# Supplementary Note: Predicted Effects of Sequential Mutations in a Helical Minibinder against Cytochrome c

The target was cytochrome c from Rhodothermaceae bacterium.

Target sequence: MRITLRFVGVLLVVSACARPNPEMQQALGETVYAAYCQSCHEAPGTGPRLTPAILASRLTADRLYTYNQQQMPYDAGGILSNEDYLNVTAWLLYRASLIESNKMLTMRNMDEITLIVTETSPAQ

Starting binder sequence: DEERRRRRRRRRRRRRRRRRSGRGRRRRRRRRRRRRRALRELARRFIELYRRAPNPEVRERIKRFIIRYFREEGNEELARRFRRVIRNA

A model of the two together, with the target as the first chain:
Amino acid sequence: MRITLRFVGVLLVVSACARPNPEMQQALGETVYAAYCQSCHEAPGTGPRLTPAILASRLTADRLYTYNQQQMPYDAGGILSNEDYLNVTAWLLYRASLIESNKMLTMRNMDEITLIVTETSPAQ
Amino acid sequence: DEERRRRRRRRRRRRRRRRRSGRGRRRRRRRRRRRRRALRELARRFIELYRRAPNPEVRERIKRFIIRYFREEGNEELARRFRRVIRNA
């Protein structure tokens, strides 16, 4: 009995697509925020303001991402793709000055990013 | 004779300046091509976000944001293309 694996050689198309970058992640994350989050977390919505201190209370980007993925939007946790949660989490951290604007948030680096509010991080 | 030497020096200076301008134009063309590719990929990902929206209210918010994004980027062509894609979907 012989099984032929013909599909392995077709994966050479990777170079044809533009790779994600911090600017693209920020744009996509802001879109997700505007579509799914803003109505509750900005006036006139009644949800808490997503200040740098509130975001940083999750301690690491990984814990913030997991919280968002499991619990947000409030009455509909888990309705977004993992990529959407990654991008919106990155955008929240960027807006709050909790990560540098040239940094990608990735599945590999999230647990290494400690969230620390500095003097230069104004509250919303 | 002296005048001919001066004319040769002017021609050499013009050629050097043209070559420098050519390199700068090539670099700008490469940057513009990379930016166009990046914007086309972003547009594709925006369309995916639009199409997976769970209801009309969310879909409308996504549409409005994306159109504003491309207008603020100064890319009215992509804003018009996006409107066409969502009308036909």

All structures and binding outcomes described here were computed; none was measured in an experiment.

## 1. Ala38Gly/Ala53Ser

The affinity conferred by Ala38Gly/Ala53Ser was predicted to trail that of the parent, here the starting design, by a wide margin. Ala38, on the binder's first helix, had made only light contact with target Met24, and Ala53, in the loop between the helices, had touched target Tyr36 just as lightly. The variant could not be placed reliably on the target, so its new contacts are unknown. Glycine tends to loosen helices, which may have contributed, but the two mutations were not separated. The parent was kept.

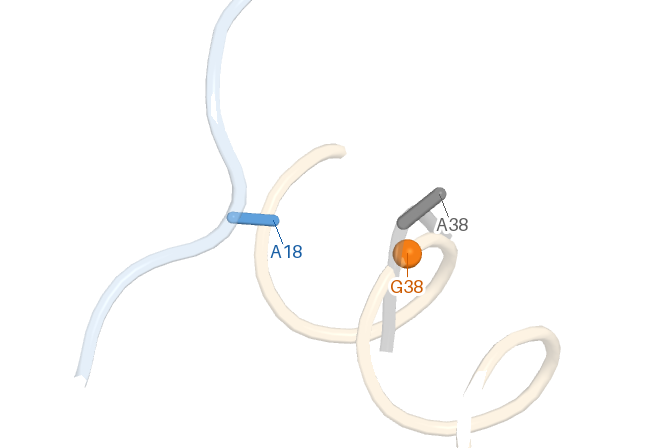
Ala38Gly in the binder, laid onto the earlier design's pose, with the old side chain in gray, the new residue in orange and target Ala18 in blue. Throughout, dashed lines are the polar contacts of just the one model drawn; the text follows the consensus of the predictions, so the two can differ.

## 2. Glu41Asp/Leu42Ala

The Glu41Asp/Leu42Ala form of the binder was predicted to grip the target far less tightly. Both residues sit on helix 1. In the parent, Glu41 lay against target Ala18 and Met24, while Leu42 filled the space beside target Ala27 and Leu28. Both replacements are shorter, and a loss of buried contact is the likely reason for the drop, although the modelling offered no trustworthy pose in which to check it. Neither mutation was carried forward.

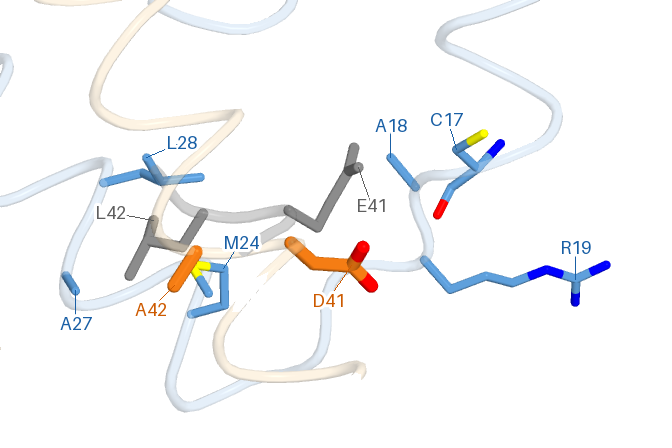
Glu41Asp and Leu42Ala in the binder, with target Cys17, Ala18, Arg19, Met24, Ala27 and Leu28.

## 3. Leu42Asn/Leu49Val

Against the parent, Leu42Asn/Leu49Val was predicted to leave the binder a much poorer binder. Leu42 had rested on target Ala27 and Leu28; Leu49, two turns further along helix 1, had covered target Thr31 and Val32. Asparagine puts a polar group where a greasy one had been, and valine is smaller than leucine, so both changes probably weakened hydrophobic packing. No dependable pose was obtained, and the share owed to each mutation is unknown. The parent was unchanged.

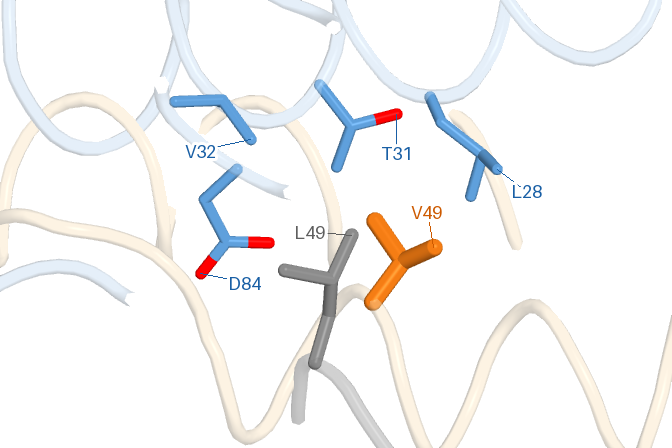
Leu49Val in the binder, laid onto the earlier design's pose, with target Leu28, Thr31, Val32 and Asp84.

## 4. Leu49His/Phe65Met

The affinity conferred by Leu49His/Phe65Met was predicted to fall far short of the parent's. Leu49 had packed against target Thr31 and Val32 from helix 1, and Phe65, on helix 2, had spread over target Glu30, Thr31 and Ala34. The first mutation replaced a hydrophobic side chain with a polar one; the second replaced a flat aromatic ring with a flexible chain. Either could have cost packing, but the variant's position on the target was uncertain. The parent was retained.

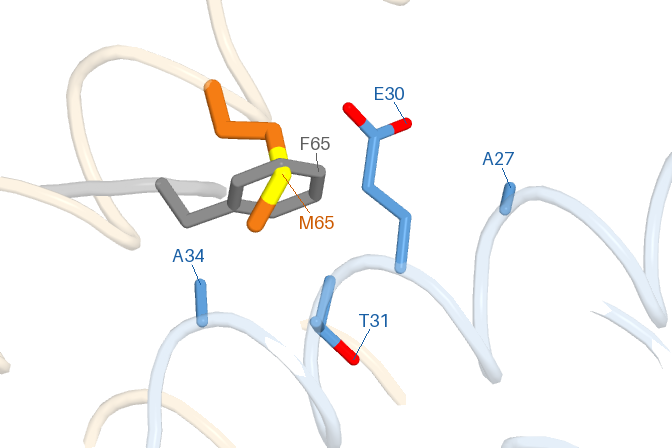
Phe65Met in the binder, with target Ala27, Glu30, Thr31 and Ala34.

## 5. Arg35Ile/Arg45Gln

The Arg35Ile/Arg45Gln form of the binder was predicted to grip the target less tightly, a plain loss rather than a drastic one. Arg35, on helix 1, had no lasting contact with the target, and neither did its isoleucine replacement. Arg45, on the same helix, had packed on target Met24 and Leu28 and formed a salt bridge with target Glu83. Gln45 kept only the Leu28 contact, although binder Leu42 newly reached Met24. Uncharged glutamine cannot form a salt bridge, which may explain part of the loss, but the pairing leaves this open. The parent stood.

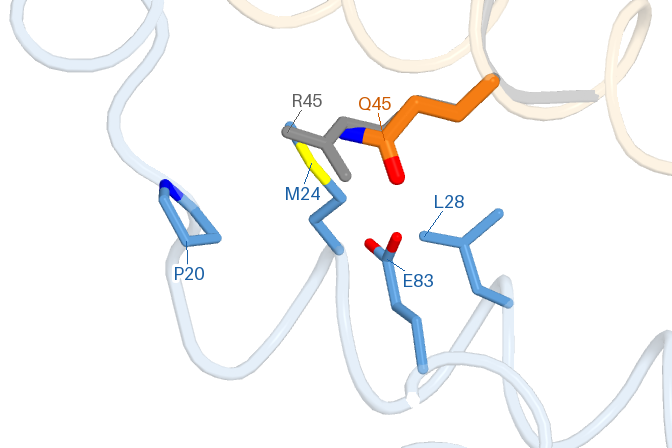
Arg45Gln in the binder, with target Pro20, Met24, Leu28 and Glu83.

## 6. Ala53Lys/Ile62Met

Against the parent, Ala53Lys/Ile62Met was predicted to leave the binder a far poorer binder. Ala53 had brushed target Tyr36 from the loop, and Ile62 had sat against target Ala35 from helix 2. Lysine is much longer than alanine and carries a charge, while methionine is longer and more flexible than isoleucine. Poor accommodation of the added bulk is one possible reason, but the variant had no reliable pose to confirm it. Both mutations were dropped.

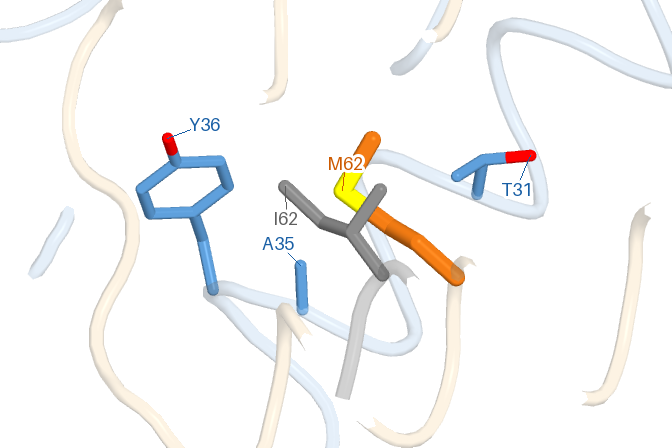
Ile62Met in the binder, laid onto the earlier design's pose, with target Thr31, Ala35 and Tyr36.

## 7. Ile62Gln/Phe65Tyr

The affinity conferred by Ile62Gln/Phe65Tyr was predicted to trail the parent's by a large margin. These helix 2 residues had covered neighboring parts of the target: Ile62 on Ala35, and Phe65 on Glu30, Thr31 and Ala34. Each mutation added polarity to a side chain that had been wholly hydrophobic, which may have disfavored burial. The contacts cannot settle the matter, since the model was unsure where the variant sat. The parent was carried on.

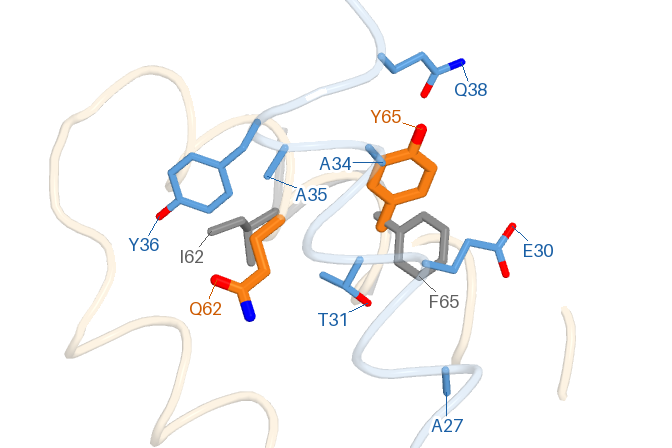
Ile62Gln and Phe65Tyr in the binder, laid onto the earlier design's pose, with target Ala27, Glu30, Thr31, Ala34, Ala35, Tyr36 and Gln38.

## 8. Ala38Arg/Tyr69Val

The Ala38Arg/Tyr69Val form of the binder was predicted to grip the target much less tightly. Ala38 had made slight contact with target Met24, and Tyr69, towards the end of helix 2, had packed on target Ala27. The variant thus gained a long charged side chain on one helix and lost an aromatic ring from the other. Loss of the ring's contact surface is a plausible cause, but no pose was secure enough to show it. The parent remained in place.

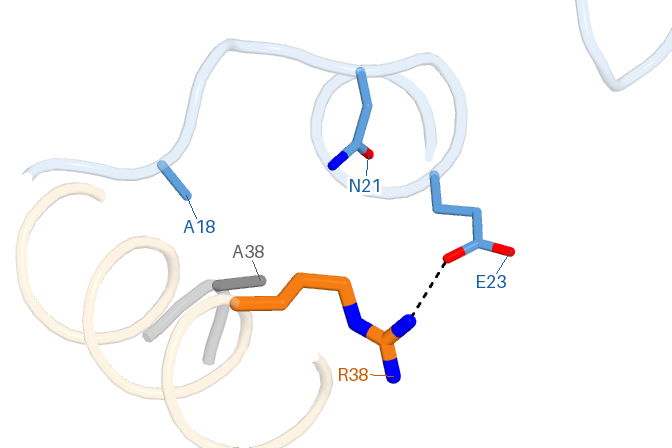
Ala38Arg in the binder, with target Ala18, Asn21 and Glu23.

## 9. Arg61Ser/Ile62Thr

Against the parent, Arg61Ser/Ile62Thr was predicted to leave the binder a poorer binder. On helix 2, Arg61 had packed on target Ala35 and hydrogen-bonded to its backbone, with Ile62 packed on the same residue. Ser61 made only faint contact with target Ala34 and Ala35, and Thr62 only faint contact with Thr31 and Ala35. Binder Ile66 newly packed on Thr31. Both replacements are smaller, and the contact they gave up probably outweighed that gain. Neither was kept.

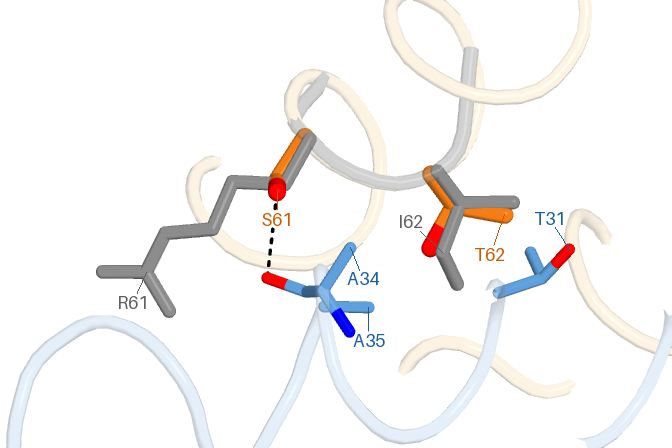
Arg61Ser and Ile62Thr in the binder, with the old binder laid onto the new pose, and target Thr31, Ala34 and Ala35.

## 10. Val58Ile/Phe65His

The affinity conferred by Val58Ile/Phe65His was predicted to exceed that of the parent. Both residues lie on helix 2. Val58 had packed on target Tyr36; Ile58 packed on Tyr36 and also Ala35. His65 kept the contacts Phe65 had made with target Glu30, Thr31 and Ala34, and added a hydrogen bond to Thr31. Elsewhere, binder Arg35 formed a salt bridge with target Glu23, and Ile66 packed on Thr31. A larger side chain at 58 and an aromatic ring able to hydrogen-bond at 65 may both have helped, though neither was isolated. The variant became the new parent, carrying both mutations.

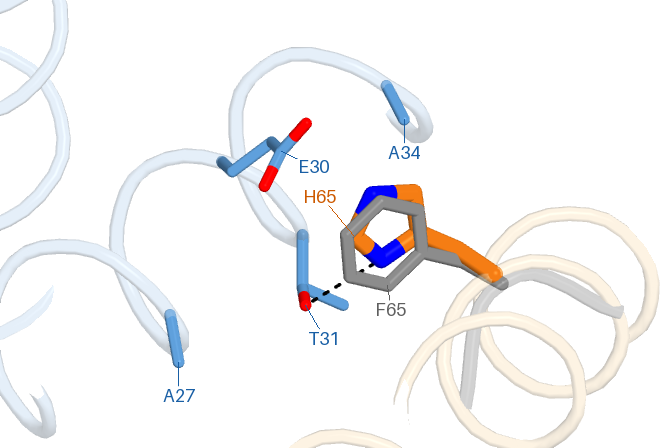
Phe65His in the binder, with target Ala27, Glu30, Thr31 and Ala34.

## 11. Arg9Glu/Ile66Val

The Arg9Glu/Ile66Val form of the binder was predicted to grip the target more tightly. Residue 9, far along helix 1 from the interface, had no steady target contact as arginine or as glutamate. On helix 2, Ile66 had packed on target Thr31, whereas the smaller Val66 met it only lightly. The contacts therefore do not account for the improvement. Both mutations were carried forward, joining Val58Ile and Phe65His in the parent.

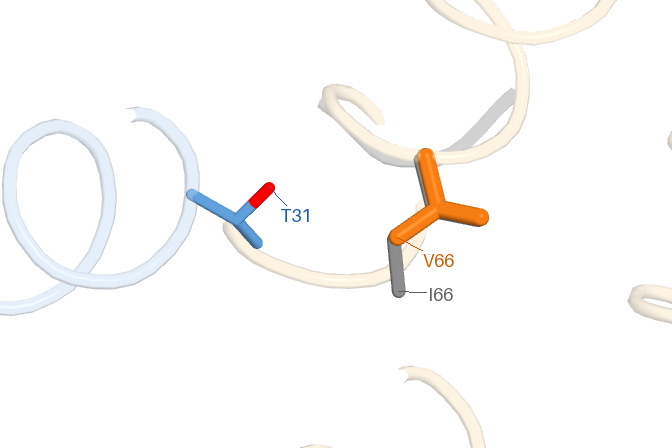
Ile66Val in the binder, with target Thr31.

## 12. Ala38Met/Phe46Tyr

Against the parent, Ala38Met/Phe46Tyr was predicted to leave the binder essentially unchanged in strength. Ala38 had lightly touched target Ala18, Asn21 and Met24; Met38 packed more firmly, on Glu23 and Met24. Phe46, also on helix 1, had packed on target Ala27, Leu28 and Thr31. Tyr46 kept the packing on Leu28 and Thr31 and gained hydrogen bonds to Thr31 and to the backbone of Ala27. These apparent gains brought no predicted benefit, perhaps because placing a polar hydroxyl in a greasy contact has its own cost. The parent was not replaced.

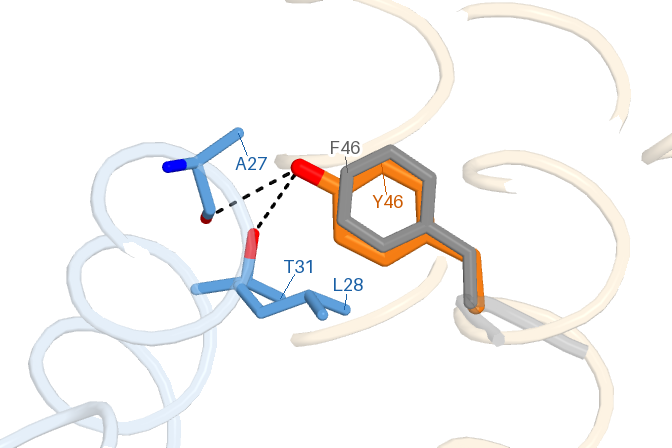
Phe46Tyr in the binder, with target Ala27, Leu28 and Thr31.

## 13. Ala53Phe/His65Tyr

The affinity conferred by Ala53Phe/His65Tyr was predicted to trail that of the parent by a wide margin. In the loop, Phe53 lost even the light contact Ala53 had made with target Tyr36. On helix 2, Tyr65 packed only on Thr31, giving up His65's contacts with target Glu30 and Ala34 and its hydrogen bond to Thr31. The binder also shifted on the target, losing the salt bridge from Arg35 to Glu23 and the packing of Pro54 on Tyr36. The bulk of the new side chains may have forced the shift, but which one mattered is unclear. The parent was kept.

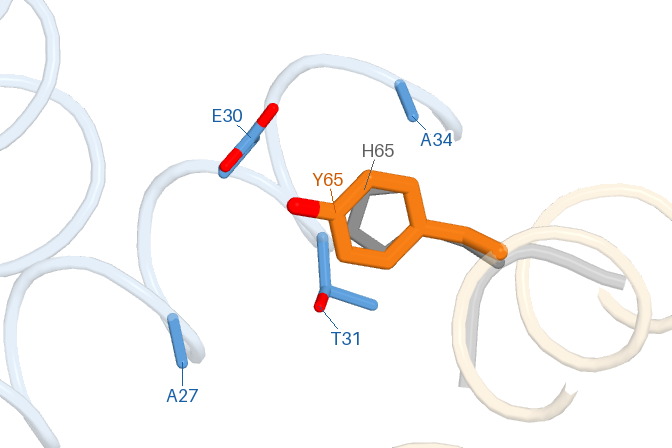
His65Tyr in the binder, with target Ala27, Glu30, Thr31 and Ala34.

## 14. Arg4Ser/Arg6Ala

The Arg4Ser/Arg6Ala form of the binder was predicted to grip the target about as tightly as the parent. Both positions lie near the start of helix 1, away from the interface, and neither had a steady target contact before or after mutation. Removing two positive charges there appeared to matter little, as might be expected of residues so remote from the target. The parent was retained.

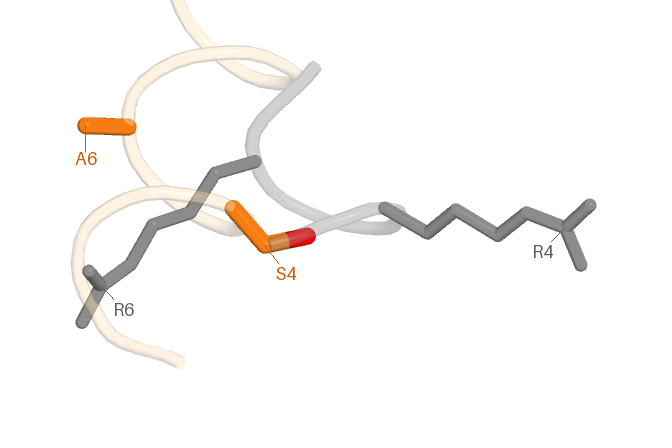
Arg4Ser and Arg6Ala in the binder, with the old binder laid onto the new pose; no target residue is close enough to be drawn.

## 15. Arg52Tyr/Tyr69Ile

Against the parent, Arg52Tyr/Tyr69Ile was predicted to leave the binder a much poorer binder. Arg52, at the end of helix 1, had formed a salt bridge with target Asp84, and Tyr69 had packed on target Ala27 from helix 2. Tyrosine has no positive charge to pair with Asp84, and isoleucine has no aromatic ring. Either loss could have contributed, but the variant was not confidently placed and the two were not tested apart. Neither mutation was adopted.

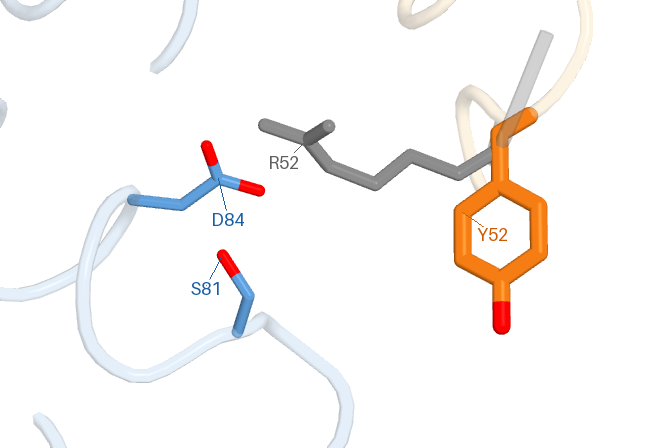
Arg52Tyr in the binder, laid onto the earlier design's pose, with target Ser81 and Asp84.

## 16. Glu41Leu/Val66His

The affinity conferred by Glu41Leu/Val66His was predicted to trail the parent's by a large margin. On helix 1, Glu41 had packed on target Ala18 and Met24; Leu41 retained only a glancing contact with Met24. On helix 2, Val66 had lightly touched target Thr31, and His66 did not hold that contact. Reduced contact at both positions is consistent with the loss, though it hardly explains its size. The parent was unchanged.

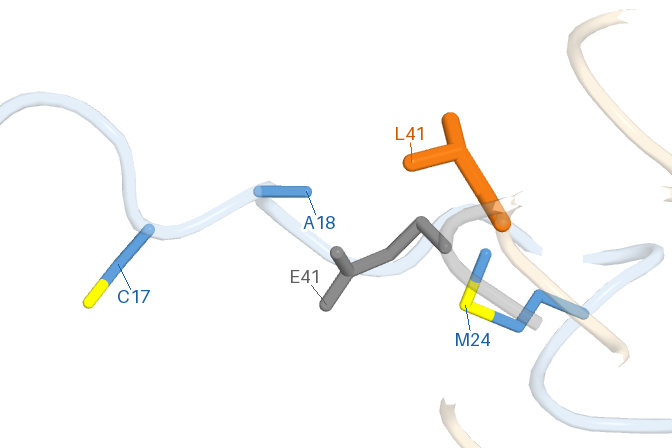
Glu41Leu in the binder, with target Cys17, Ala18 and Met24.

## 17. Arg4Ser/Arg45Gln

The Arg4Ser/Arg45Gln form of the binder was predicted to grip the target about as tightly as the parent. Residue 4 again had no steady target contact. Arg45 had packed on target Met24 and Leu28 and paired with Glu83; Gln45 kept only the packing on Leu28. The salt bridge to Glu83 therefore seemed dispensable in this parent, possibly because the remaining contacts sufficed. The parent stayed in place.

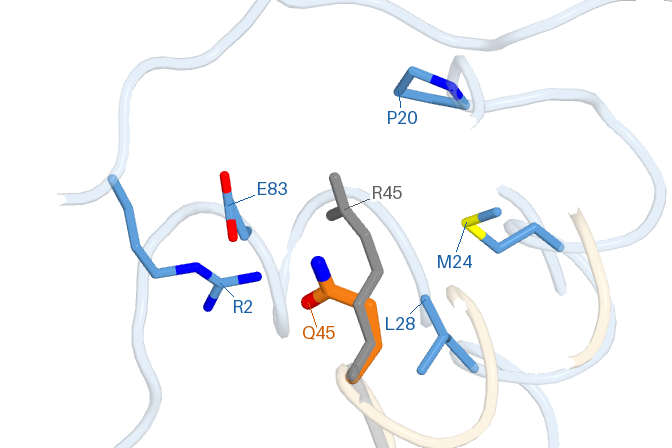
Arg45Gln in the binder, with target Arg2, Pro20, Met24, Leu28 and Glu83.

## 18. Arg37Leu/Arg61Phe

Against the parent, Arg37Leu/Arg61Phe was predicted to leave the binder a poorer binder. On helix 1, Arg37 had grazed target Ala16 and Ala18, whereas Leu37 packed on Cys17. On helix 2, Phe61 packed on target Ala34 and Ala35 but lost Arg61's hydrogen bond to the backbone of Ala35, and binder His65 no longer packed on Ala34. A phenylalanine side chain cannot form that hydrogen bond, which may have outweighed the added packing. The mutations were not carried forward.

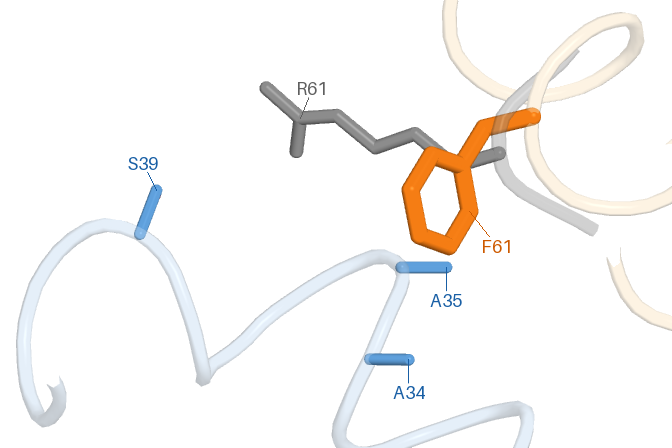
Arg61Phe in the binder, with target Ala34, Ala35 and Ser39.

## Final design

The best design overall was the variant from section 11, carrying Arg9Glu, Val58Ile, Phe65His and Ile66Val. It was predicted to bind better than the starting design, with a confidently modelled interface.

Final binder sequence: DEERRRRRERRRRRRRRRRRSGRGRRRRRRRRRRRRRALRELARRFIELYRRAPNPEIRERIKRHVIRYFREEGNEELARRFRRVIRNA

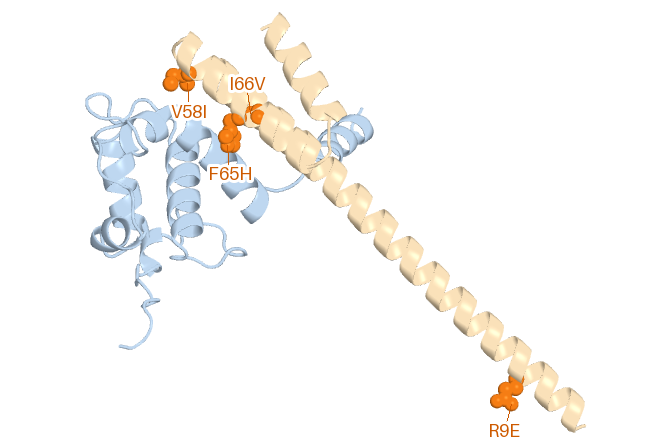
The whole final complex, with the target in pale blue, the binder in pale orange and the side chains that differ from the start shown as orange spheres.

## What this target wants from a binder

The predictions favor two binder helices packed against the target's Ala27 to Tyr36 stretch, with charged contacts at the edges. On helix 1, leucines at 42 and 49 suit the hydrophobic surface; every smaller or polar replacement tried there accompanied a large predicted loss, though always alongside another mutation. Position 46 accepted phenylalanine or tyrosine. Glu41 is best left alone, since variants with aspartate or leucine there fared much worse.

On helix 2, isoleucine at 58 and histidine at 65 came with a predicted gain as a pair. Tyrosine at 65 appeared in two poor variants, so an aromatic ring alone does not seem to be enough. The predictions also favor isoleucine at 62, tyrosine at 69, and an arginine at 61 that can reach the backbone of Ala35.

Among the charges, Arg52 facing Asp84 is worth keeping, although its only test was confounded by a second mutation. Arg45 facing Glu83 looks more replaceable. Binder Glu73 lies near target Glu23, a like-charge pairing that was never tested. In the loop, serine, lysine and phenylalanine at 53 all appeared in much poorer variants, so alanine is the cautious choice. The remote positions 4 and 6 tolerated change and offer little leverage.